Substitutions in a minibinder against a bacterial FeoA-like protein

The target was a bacterial protein containing a ferrous iron transporter FeoA-like domain. Its binding site combined strands, one of which paired with a strand of the 87-residue minibinder, with neighbouring helices and loops. All structures and binding changes described here were computed, and none was observed experimentally.

Target sequence: MDLLMAPTGKIMRIIKIKLDGEQKKQLANMGFVENANITVLTENTGNIIVNVKDSRVGIGKDIAQRIIVVPE

Starting binder: MPETKVFENEKFIVWRQPLDDGSKVLKFIVRSKKSGEESVMFIWYDDESGKFMFAFIGPLVKEIDDKFVKDLVKVAREIYKREYGLQ

Structure prediction before any mutation:
Amino acid sequence: MDLLMAPTGKIMRIIKIKLDGEQKKQLANMGFVENANITVLTENTGNIIVNVKDSRVGIGKDIAQRIIVVPE
Amino acid sequence: MPETKVFENEKFIVWRQPLDDGSKVLKFIVRSKKSGEESVMFIWYDDESGKFMFAFIGPLVKEIDDKFVKDLVKVAREIYKREYGLQ
Repeated sequence: MDLLMAPTGKIMRIIKIKLDGEQKKQLANMGFVENANITVLTENTGNIIVNVKDSRVGIGKDIAQRIIVVPE
Repeated sequence: MPETKVFENEKFIVWRQPLDDGSKVLKFIVRSKKSGEESVMFIWYDDESGKFMFAFIGPLVKEIDDKFVKDLVKVAREIYKREYGLQ
């Protein structure tokens, strides 16, 4: 499922990131890499707030739809 | 290039900071007027979807709302029009 469909509070694991080039590099620097754990904390109208790499990160919903996860 | 102030509202002051990686990704420093804390916002245009994408990191992540994001995306679009020829 994509990250936008993930239930809030559940620890998920990233299995695919459907971005490439410079965008993927910037996300990787923030901790968005394959096999990383990620938890959706809050969903707002245009973005979600997640815990990744022990940090709180806000991402737009368009990015969240490109991050594919499974339950940990 | 030097940091340039690009936006201000009642809560935040925003500067554009250059990325030294050759990319078209725009980097913004967001400072809270109340706390003095700073966060980083990245905005870029995704040619595949035809939309601006964004991510933000730092202590202000819960204080940044949809209106602020929309306003800053408008700034990013103007930068893209001037520098990269976006329509």

Each mutant was compared with the template, meaning the best design up to that point. Substituted positions always belong to the binder.

With tyrosine in place of Phe56, predicted affinity rose. This residue sat on the pairing strand and kept its backbone hydrogen bond to target Gly58. Phenylalanine had only rested against target Asn47, whereas tyrosine hydrogen-bonded to it, so the added hydroxyl probably helped. This mutant became the template.

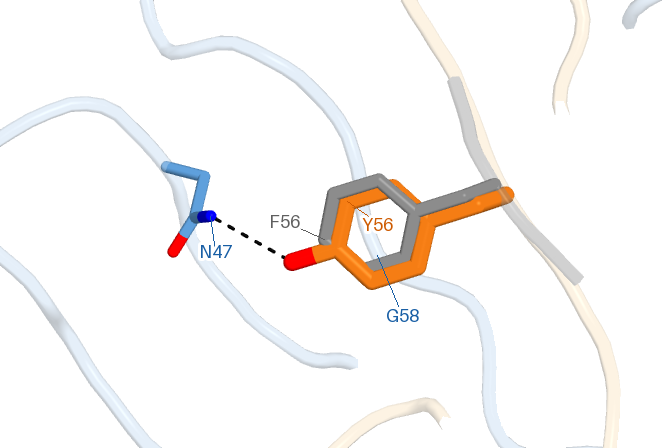
Tyrosine (orange) in place of Phe56 (gray), with target Asn47 and Gly58 in blue. Dashes in these pictures mark polar contacts in a single prediction; some don't hold up in repeat predictions, and the text doesn't count them.

Given glutamate in place of Asp66, the binder was expected to hold about as tightly as the template, which was retained. Both acids hydrogen-bonded from the binder's helix to target Thr45. The longer one lay against Thr45 and Gly46 but gave up a bond to the Thr45 backbone, apparently an even trade.

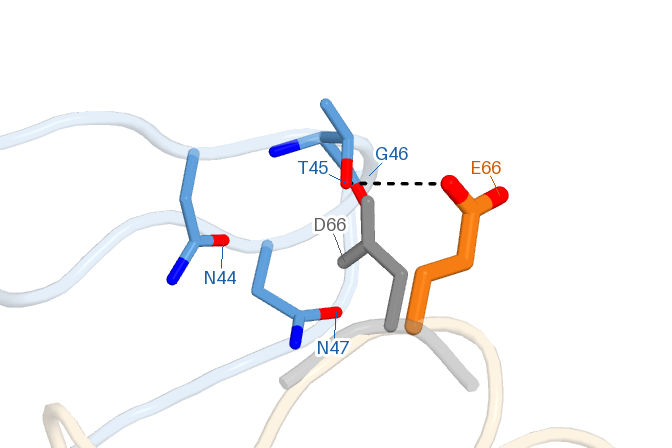
Glutamate in place of Asp66, near target Thr45 and Gly46.

Serine in place of Val61 gave a modelled interface likely worse than the template's. This loop valine had nestled against target Ile49, Arg56 and Val57, while serine reached only Ile49. A small polar group presumably covered that largely greasy patch poorly.

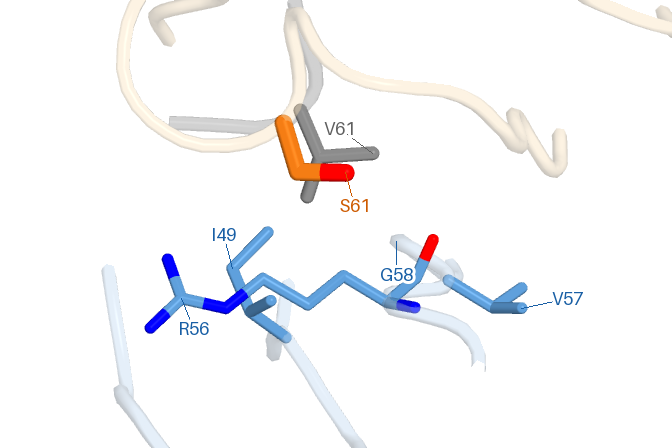
Serine in place of Val61, with target Ile49, Arg56 and Val57.

For threonine in place of Asp21, computed affinity stayed level, and the template stood. The loop aspartate had hydrogen-bonded to target Gln26, and threonine found no lasting partner, suggesting that this bond contributed little.

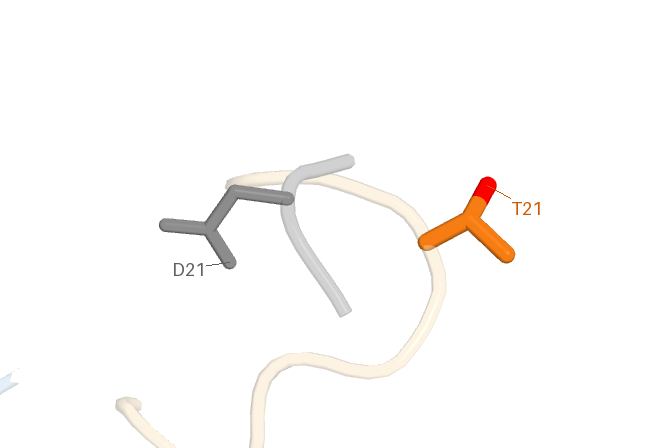
Threonine in place of Asp21, with the old binder overlaid on the new pose and no target residue close enough to draw.

With asparagine in place of Met53, the mutant was predicted to bind less tightly. From the pairing strand, methionine had lain across target Asp62 and Ile63. The shorter, polar asparagine touched only Ile63, and that reduced coverage was a plausible cause. The bond from binder Asp21 to target Gln26 also disappeared.

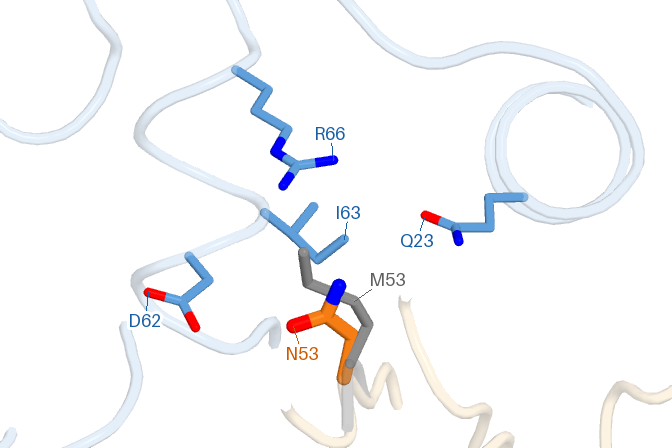
Asparagine in place of Met53, beside target Asp62 and Ile63.

Arginine in place of Met53 made the predicted interface far worse. The complex could not be modelled reliably, so there were no new contacts to interpret. Together with asparagine, it suggested a need for a nonpolar side chain against target Ile63, even with the acidic Asp62 next door.

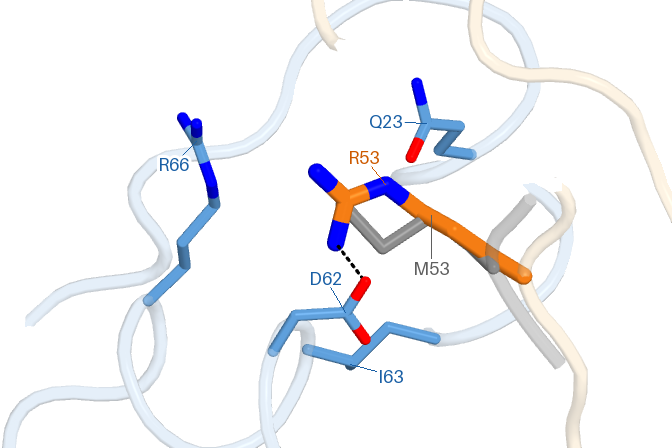
Arginine in place of Met53, with target Asp62, Ile63 and Arg66.

For serine in place of Phe54, expected affinity fell. Phenylalanine, also on the pairing strand, had contacted target Asn47, Ile59 and Gly60 and shared a backbone hydrogen bond with Gly60. The mutant's placement was uncertain, so loss of the ring's broad packing surface was only a possible explanation.

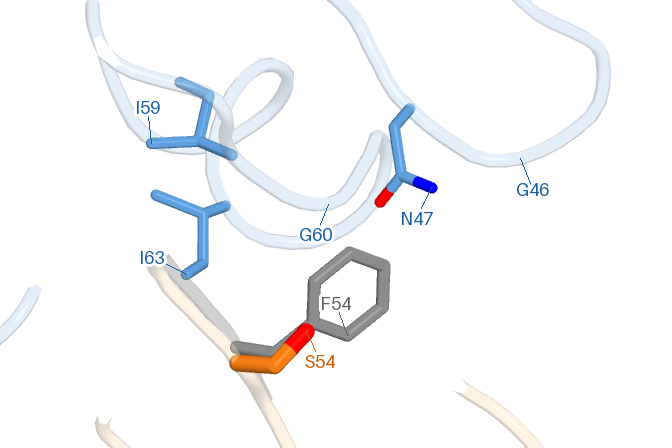
Serine in place of Phe54, with target Asn47, Ile59 and Gly60.

With glutamate in place of Lys62, the binder was predicted to grip more tightly. The loop lysine had put a positive charge near target Arg56, and glutamate formed a salt bridge with that same residue. Turning repulsion into attraction probably explained the gain, and the substitution was carried forward.

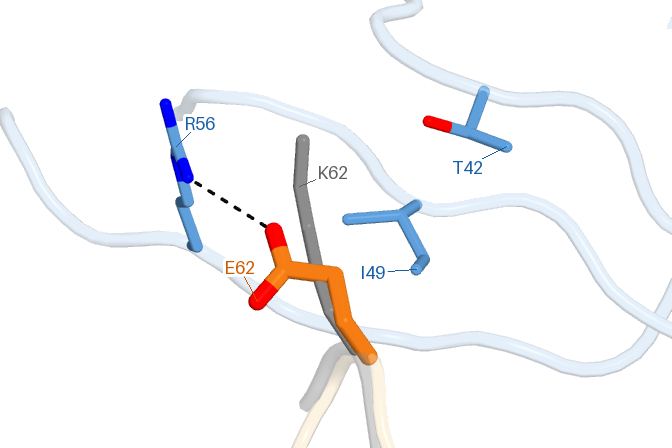
Glutamate in place of Lys62, near target Ile49 and Arg56.

Threonine in place of Ile57 gave a modelled interface likely better than the template's. Isoleucine had leaned on target Val57, whereas threonine hydrogen-bonded to the backbone of target Arg56. Threonine retains the branched shape that suits a strand, and its hydroxyl offers a partner to exposed backbone. It joined the template.

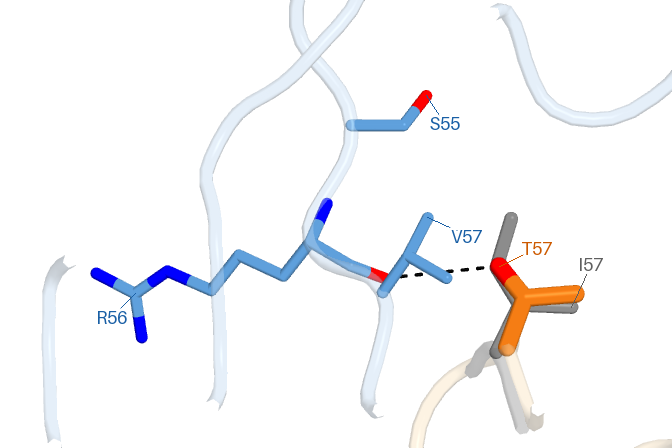
Threonine in place of Ile57, alongside target Arg56 and Val57.

For glutamine in place of Trp44, computed affinity dropped. From the strand beside the pairing one, tryptophan had spanned target Gln23 and Ile63, while glutamine merely grazed Gln23. The large ring seemed necessary to reach both helices. Binder Asp66 also lost its bonds to target Thr45.

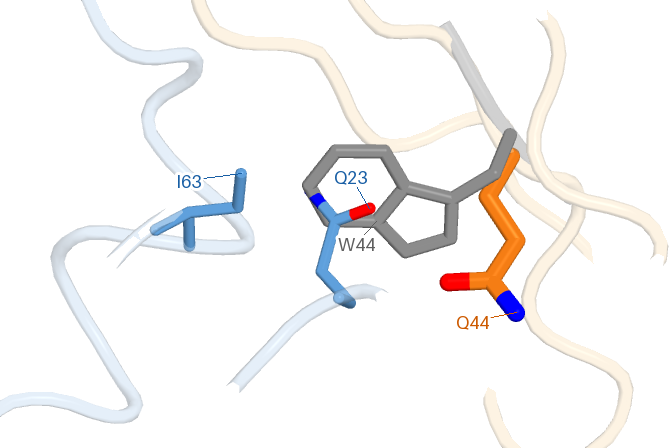
Glutamine in place of Trp44, with target Gln23 and Ile63.

With glutamine in place of Tyr56, the mutant was expected to bind far less tightly. Backbone pairing with target Gly58 survived, but the hydrogen bond to target Asn47 did not. Elsewhere, binder Val61 left target Arg56 and binder Asp66 lost its bond to the target Thr45 backbone, although binder Glu62 gained contact with target Ile49. Polarity alone appeared insufficient without a rigid ring to position it.

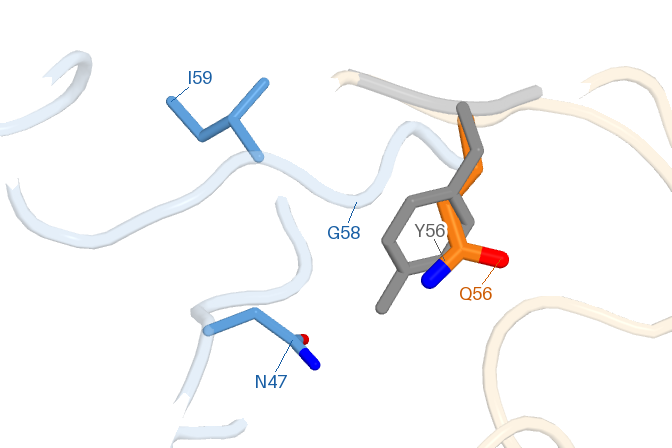
Glutamine in place of Tyr56, with target Asn47 and Gly58.

Asparagine in place of Asp66 left the predicted interface about equal to the template's and was not kept. The hydrogen bonds to target Thr45 gave way to glancing contacts along Thr45, Gly46 and Asn47, while binder Asp46 gained a bond to target Gln23. Either that compensated or the lost bonds mattered little.

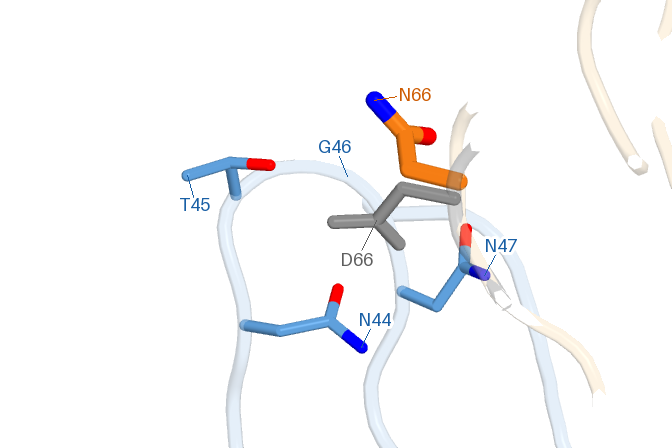
Asparagine in place of Asp66, near target Thr45, Gly46 and Asn47.

For isoleucine in place of Val25, predicted affinity rose sharply. In the template, this loop valine only brushed target Gln26. One carbon larger, isoleucine settled against both Glu22 and Gln26, polar residues whose carbon stems can still support packing. Binder Trp44 and Asp46 gained hydrogen bonds to target Gln23, and binder Thr57 met target Met30, though binder Asp66 lost its bonds to target Thr45. A closer fit along this target helix may have explained the size of the gain. This mutant became the template.

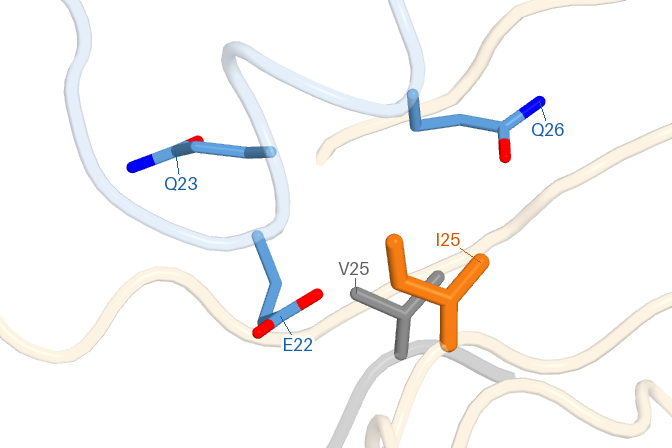
Isoleucine in place of Val25, with target Glu22, Gln23 and Gln26.

Given leucine in place of Glu48, the binder was expected to hold about as tightly as before, so glutamate stayed. Leucine removed a negative loop charge near target Asp20 but made no consistent contact itself. Any repulsion there was presumably mild.

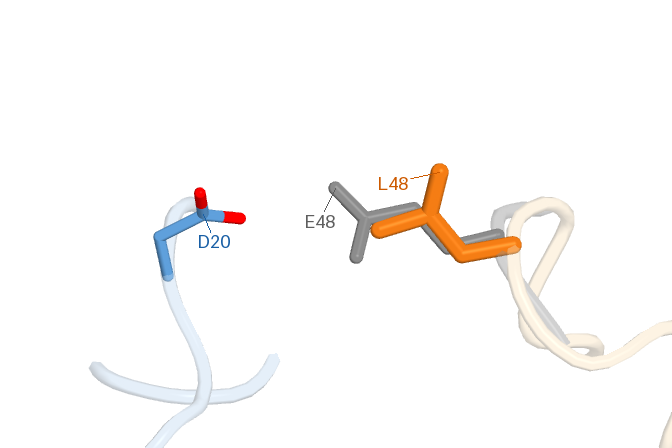
Leucine in place of Glu48, near target Asp20.

Arginine in place of Asp66 gave a modelled interface likely equal to the template's and was not adopted. By then, aspartate only skimmed target Thr45 and Gly46, and arginine rested on Gly46. Tolerance of a reversed charge suggested that little depended on this position.

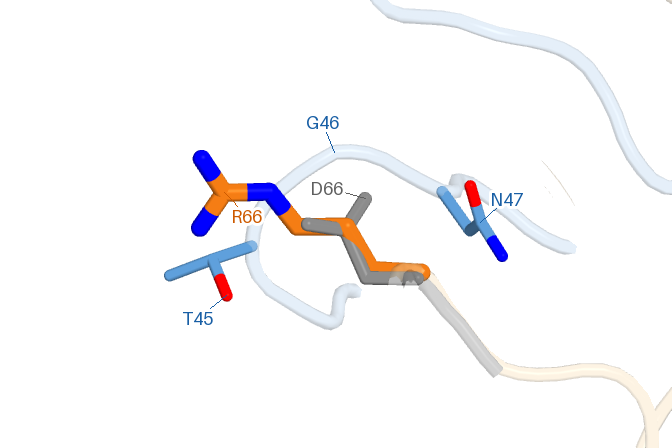
Arginine in place of Asp66, near target Thr45 and Gly46.

For aspartate in place of Glu48, computed affinity stayed level, leaving the template unchanged. The shorter acid still sat near target Asp20, so the pairing of like charges persisted.

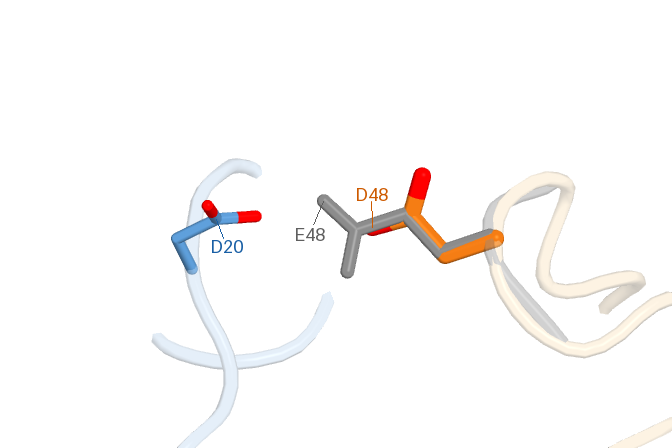
Aspartate in place of Glu48, near target Asp20.

The best design was the Ile25 mutant, which also carried Tyr56, Thr57 and Glu62. It was predicted to bind far better than the starting binder, with a confidently modelled interface.

Final binder: MPETKVFENEKFIVWRQPLDDGSKILKFIVRSKKSGEESVMFIWYDDESGKFMFAYTGPLVEEIDDKFVKDLVKVAREIYKREYGLQ

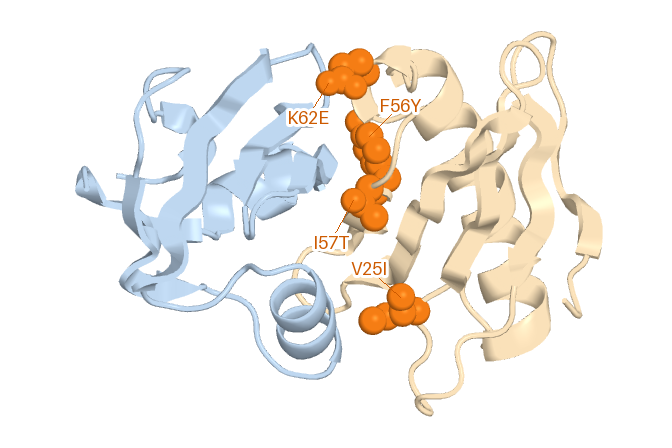
The final complex, with the target pale blue, the binder pale orange and the substituted side chains as orange spheres.

Overall, the predictions favored a binder strand paired with target Gly58 and Gly60. Along it, they preferred nonpolar methionine at 53 against target Ile63, an aromatic ring at 54, tyrosine at 56 to bond with target Asn47, and threonine at 57 to reach the target backbone. Around it, they favored tryptophan at 44, isoleucine at 25 against target Glu22 and Gln26, hydrophobic valine at 61, and an acid at 62 facing target Arg56. Binder positions 21, 48 and 66 tolerated everything tried. The choices to avoid were polar replacements at binder positions 44, 53, 54 and 61, loss of the ring at 56, and a positive charge beside target Arg56.